User: The target is a single-stranded DNA-binding protein from Euryarchaeota.

Target sequence: MTLQKLSLADCIRNLKEGINDFYVEVEVLNVERRMITSKGNIFVRALIKEGDTIATLVVWSSVKNTKNIEVIERNPARIRIIRPIKPSEWGTKDYNVDIWAHENITKIEEI

Starting nanobody, numbered sequentially: QVQLVESGGGSVQAGGSLRLSCAASGSISSIRAMGWFRQAPGKEREGVAALYIPVGETYYANSVKGRFTVSLDNAKNTVYLQMNSLKPEDTALYYCAANVGGYFTFSDPSSYNYWGQGTQVTVSA

Modelled complex:
Amino acid sequence: MTLQKLSLADCIRNLKEGINDFYVEVEVLNVERRMITSKGNIFVRALIKEGDTIATLVVWSSVKNTKNIEVIERNPARIRIIRPIKPSEWGTKDYNVDIWAHENITKIEEI
Amino acid sequence: QVQLVESGGGSVQAGGSLRLSCAASGSISSIRAMGWFRQAPGKEREGVAALYIPVGETYYANSVKGRFTVSLDNAKNTVYLQMNSLKPEDTALYYCAANVGGYFTFSDPSSYNYWGQGTQVTVSA
């Protein structure tokens, strides 16, 4: 059985702490310039859209696994986000984030 | 904190036009989207039109496409709703709303953080 596809709106409504065994397919509206933390972690913020819903995606990576960063920085028109992460309350206050992509949990594919 | 004040409501005959205004004040730099909702008696509040500011995307309910236009005047921090070819079914209390954080879904009232008090639009046959 493959993972269930959700709409972007349903994805946001159903994101939970822990395992999110679903995926979404979205347009990428823009990709911001990467931010690098003092510890060397990479954050890339992108606006994503499906239908009438726009949300902010943050792709996070340490230097050990940059696969998701490499995908999003190609500025793709459409992506699949597999097993998205619910942003922590602290992180959302600082970065205005609706969906996290974590290097070891989330897979981003160009489609 | 954002305050929204609507104006421009009133009564017109079918086929007429009105222009609604919504002036934003307070922490307006945080606003990501501005939208218009309407509510007729006994009905749920429904999305009419919206503008998502960072990319300039506009959204319209199917019932108003081609007749209504949403626009923004950055210098005045005011969003407008130009309503042309008005019909009696457009009669409603019109609300301005703003998204400053979280996701944005044009037709979902819960994605808007701040609301105006509403301005009445009445269209007579």

All complexes here are modeled, and the binding outcomes are predictions drawn from them, not measurements.

Suppose F106W is introduced into the binder. What happens to binding?

Model: It is predicted to weaken. Phe106 in CDR3 rests against target Asp52, and their backbones hydrogen-bond. The tryptophan mutant has no reliable modeled placement, perhaps because its larger ring disturbs that pairing.

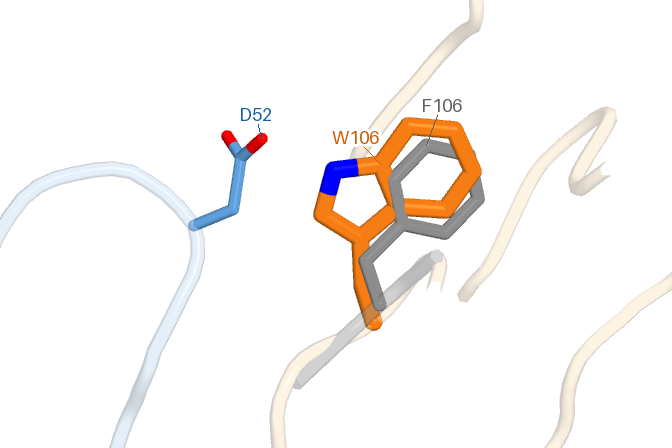
F106W beside target Asp52, with the old side chain gray, the new one orange and target residues blue. These views use one predicted model apiece and draw its polar contacts as dashes; the text follows the consensus of the predictions, so the two can differ.

User: Does the G102L mutant retain less affinity than the parent?

Model: Yes, less is predicted. Gly102 in CDR3 only grazes target Asn96 and Asp98. With leucine, the model cannot settle on a complex. A branched, greasy side chain may suit this polar spot poorly.

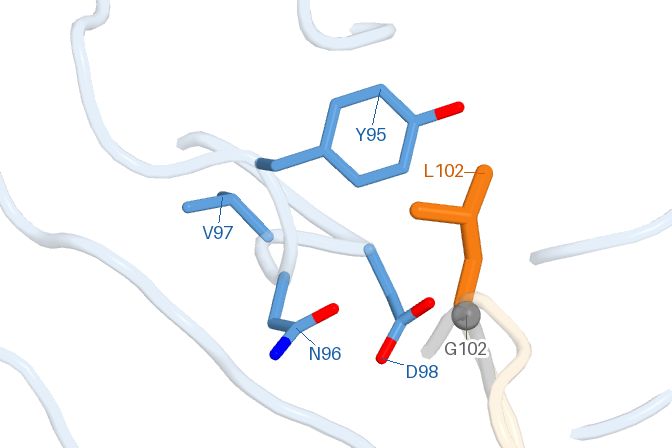
G102L with target Tyr95, Asn96, Val97 and Asp98.

User: Is binding impaired by F104M?

Model: Yes, in the prediction. Phe104 in CDR3 lies against target Ile54 and pairs with its backbone. Methionine leaves the docking uncertain. It is also hydrophobic, but its flexibility may support the pairing less well.

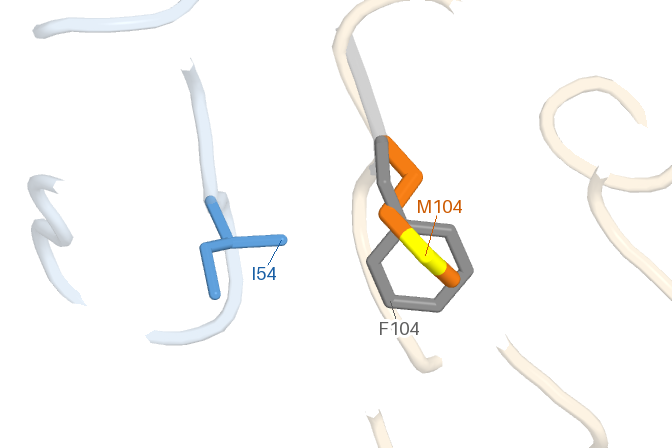
F104M with target Ile54.

User: What would happen with Y103F?

Model: Binding would probably weaken. Tyr103 in CDR3 leans on the target's helical Ile12 and makes a backbone hydrogen bond to Asp98. Removing just the hydroxyl leaves no dependable complex, though these contacts don't explain why.

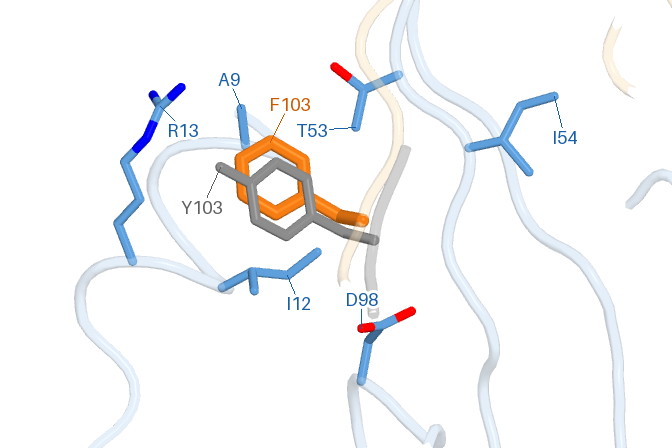
Y103F with target Ala9, Ile12, Arg13, Thr53, Ile54 and Asp98.

User: Does Y59R leave less affinity than the parent has?

Model: Yes, the model expects less. Tyr59 in CDR2 brushes target Lys49, Gly51, Asp52 and Ile54. The arginine mutant finds no convincing placement, possibly because it gives up the ring and brings positive charge near Lys49.

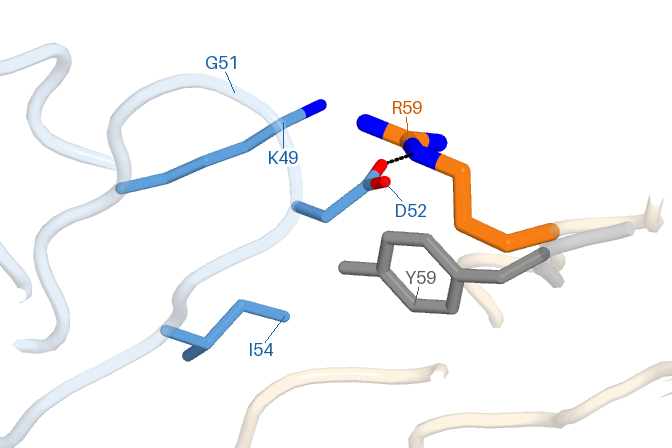
Y59R with target Lys49, Gly51, Asp52 and Ile54.

User: Does E57V impair binding?

Model: Not at all; predicted binding is greatly enhanced, and this mutant becomes the parent. Glu57 in CDR2 forms a salt bridge with target Lys49, which valine only skims. Meanwhile, binder Ser107 gains hydrogen bonds to target Asp52, including through the backbone. An exposed salt bridge often contributes little, and a compact nonpolar residue may let the binder seat better.

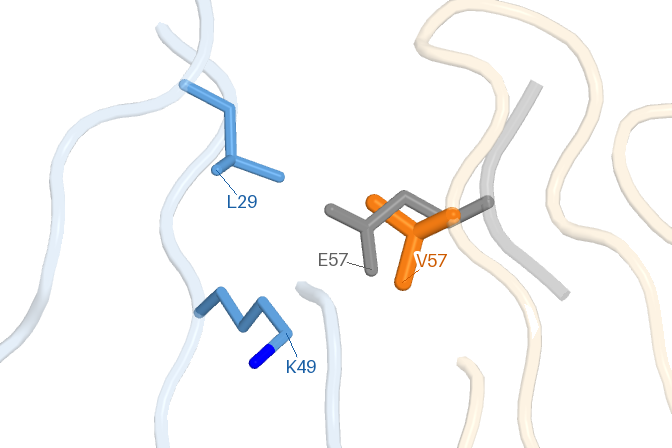
E57V with target Leu29 and Lys49.

User: Suppose S107N is introduced. What happens?

Model: Binding would probably weaken. Ser107 in CDR3 makes those new hydrogen bonds to target Asp52, whereas asparagine holds no lasting contact. Its larger side chain may not fit there.

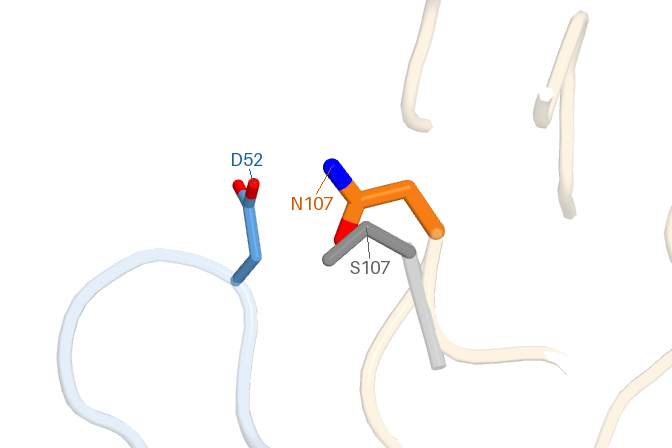
S107N with target Asp52.

User: Does the Y52L mutant retain less affinity?

Model: Yes, far less is predicted. Tyr52 in CDR2 sits against Ile54 on a target strand, and with leucine the binding arrangement becomes uncertain. This hydrophobic patch may need the reach and flat face of a ring.

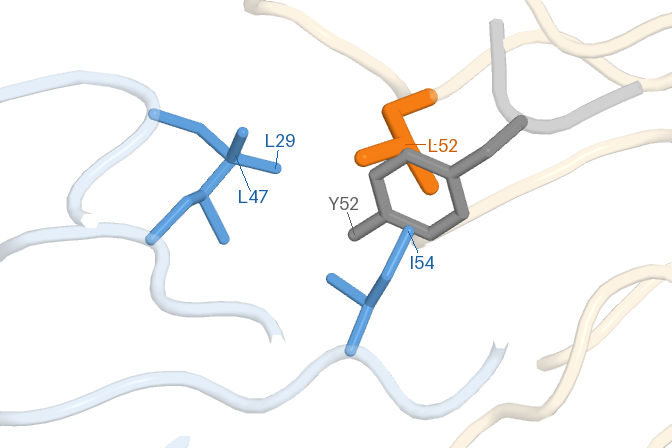
Y52L with target Leu29, Leu47 and Ile54.

User: Is binding impaired by F104V?

Model: No, it is predicted to improve, and the change joins E57V in the parent. Like Phe104, valine pairs with the backbone of target Ile54. Around it, binder Val57 gains packing on Ile54, Tyr103 reaches target Ala55, and binder Val55 shifts from target Leu29 to Leu47. Binder Tyr59 loses its packing on Lys49 and Ile54. Valine branches at the beta carbon and favors an extended backbone, so it may support the pairing better than phenylalanine or methionine, although methionine is tested in an earlier parent.

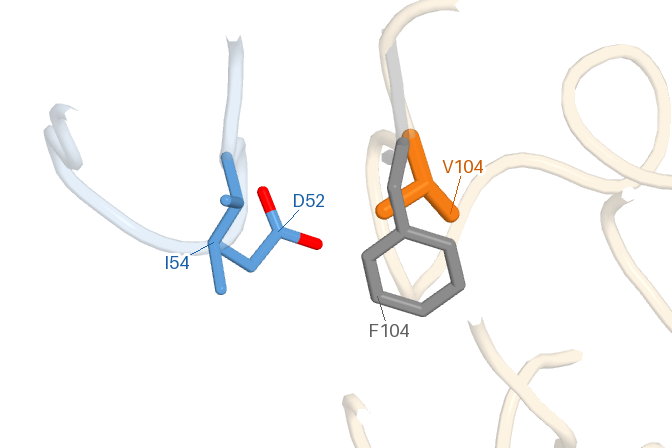
F104V with target Asp52 and Ile54.

User: What would T105S do to binding?

Model: It would probably weaken it sharply. Thr105 in CDR3 hydrogen-bonds to target Thr53 and nestles against Asp52. Serine keeps the bond but loses the packing, and a hydrogen bond gained between binder Arg32 and target Thr56 does not compensate. Threonine's branched shape may help hold this stretch extended.

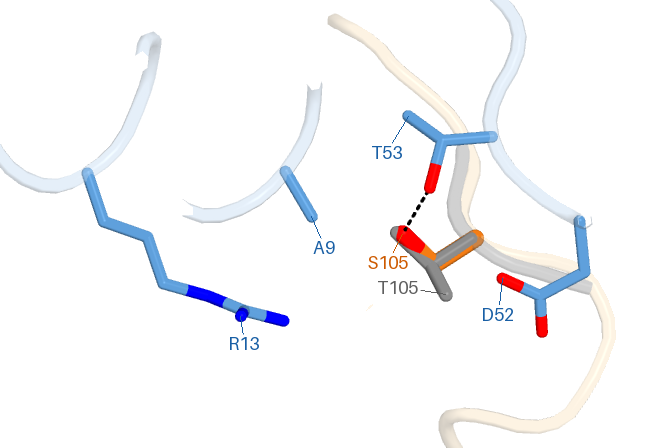
T105S with target Ala9, Arg13, Asp52 and Thr53.

User: Does G102K retain less affinity than the parent?

Model: No, about the same is predicted, so the parent stays. Gly102 now makes a backbone hydrogen bond to target Asn96; lysine loses it and only brushes Asp98. A flexible, charged side chain may suit these polar surroundings better than leucine, though the parents differ.

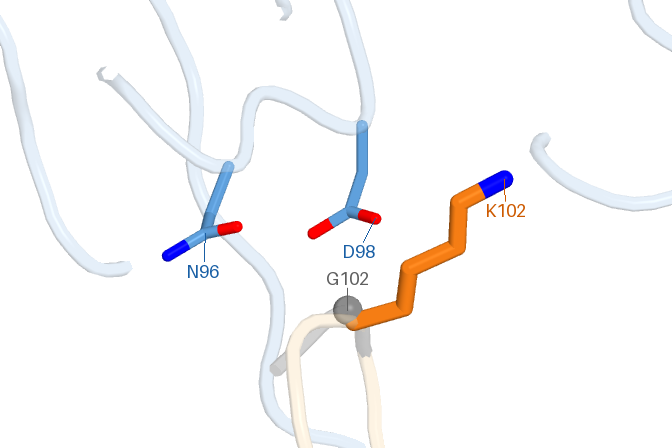
G102K with target Asn96 and Asp98.

User: Does D108E impair binding?

Model: No, predicted binding is preserved, with no gain to carry forward. Asp108 in CDR3 forms a salt bridge with target Arg13 in the starting design but hardly reaches it in this parent. Glutamate makes no persistent contact, so there seems little to lose.

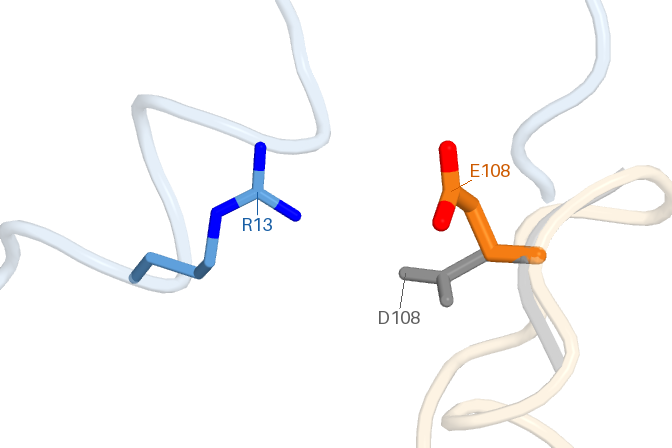
D108E with target Arg13.

User: Suppose S107G is introduced. What happens?

Model: Probably little change at all, and the parent keeps serine. Glycine gives up Ser107's hydrogen bonds to target Asp52 and makes no stable contact. Asparagine loses them too and fares worse, so small size may matter more than those bonds.

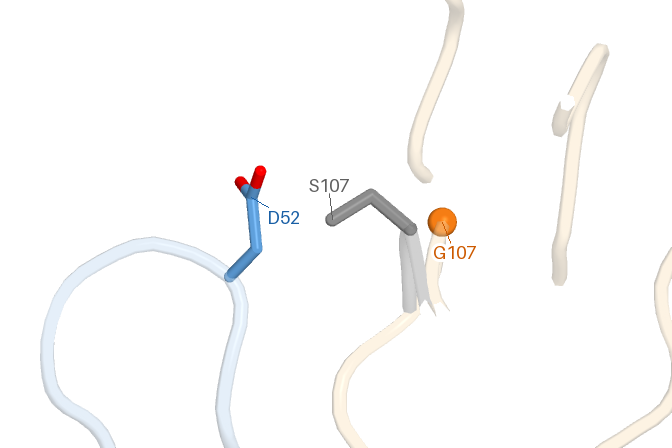
S107G with target Asp52.

User: Does the N99H mutant retain less affinity?

Model: No, it is predicted to hold more, and it becomes the parent. Neither Asn99 nor His99 in CDR3 consistently touches the target, and binder Thr105 loses its packing on target Asp52. The contacts don't explain the gain; an effect on loop shape is one possibility.

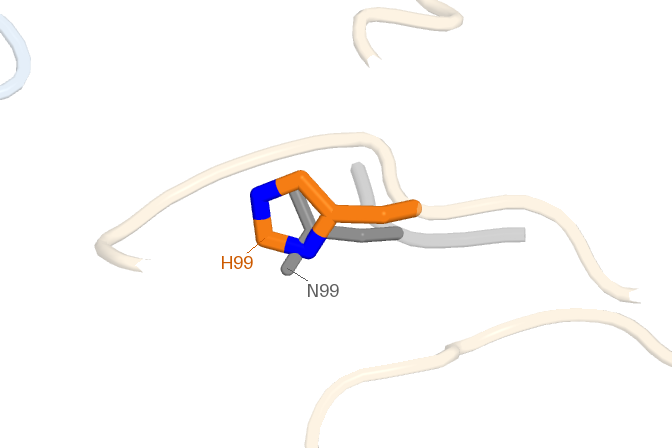
N99H, with no target residue close enough to draw.

User: Is binding impaired by T105K?

Model: Yes, the model predicts so. Lysine trades Thr105's hydrogen bond to target Thr53 for packing and a salt bridge with Asp52, while binder Tyr103 gains packing on Thr53. Since serine also fares worse, the site may need threonine's hydroxyl and branched shape together.

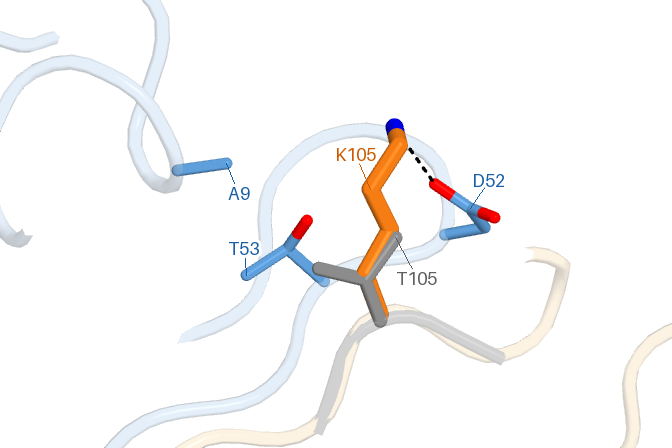
T105K with target Ala9, Asp52 and Thr53.

User: What would happen with Y59L?

Model: Binding would probably weaken a great deal. Tyr59 now lies against target Asp52, and so does leucine, so the contacts don't account for the drop. Together with the arginine result, it suggests that tyrosine's ring or hydroxyl matters.

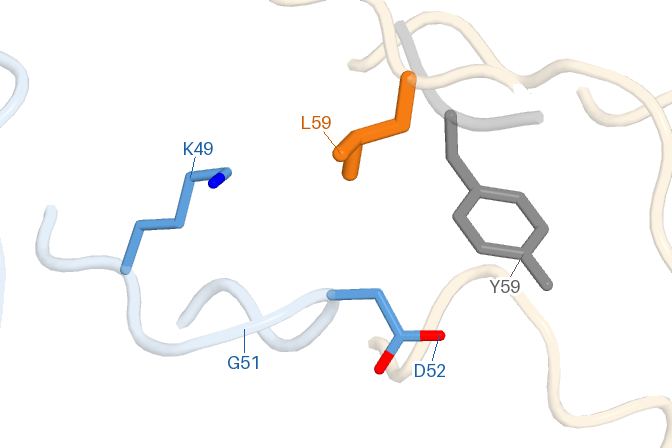
Y59L with target Lys49, Gly51 and Asp52.

User: Which design is best overall?

Model: E57V+F104V+N99H, which has a confidently modeled interface and is predicted to bind far better than the start.

Final sequence: QVQLVESGGGSVQAGGSLRLSCAASGSISSIRAMGWFRQAPGKEREGVAALYIPVGVTYYANSVKGRFTVSLDNAKNTVYLQMNSLKPEDTALYYCAAHVGGYVTFSDPSSYNYWGQGTQVTVSA

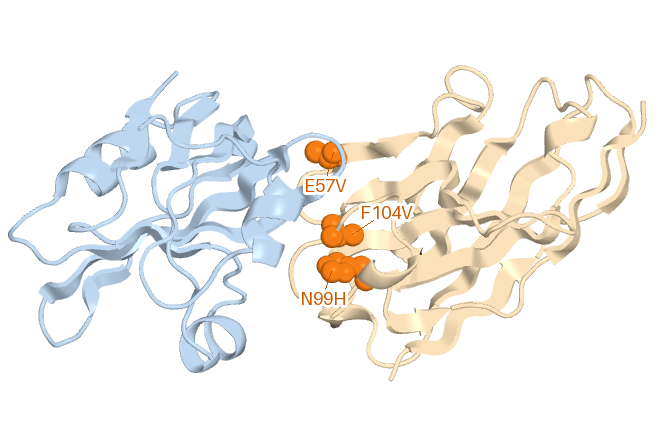
The whole final complex, with the target pale blue, the binder pale orange and side chains that differ from the start as orange spheres.

User: What does this target want from a binder?

Model: The predictions favor a CDR3 that runs along target Asp52 to Ile54. Binder Val104 and Phe106 pair with that backbone, and Thr105 hydrogen-bonds to Thr53, with beta-branched side chains preferred at 104 and 105. Tyr103 adds packing on target Ile12 and Ala55 and a backbone hydrogen bond to Asp98. Position 107 does best small, and histidine is favored at 99 for unclear reasons.

In CDR2, they favor tyrosine at 52 against target Leu47 and Ile54, tyrosine at 59 against Asp52, and a compact hydrophobic residue at 57 against Leu29, Lys49 and Ile54.

They argue against replacing those tyrosines or Tyr103, enlarging Phe106 or Ser107, and placing leucine at 102 or methionine at 104. They also caution against prizing salt bridges: the mutants making one through Glu57 or Lys105 are predicted to bind less well than their counterparts with valine or threonine.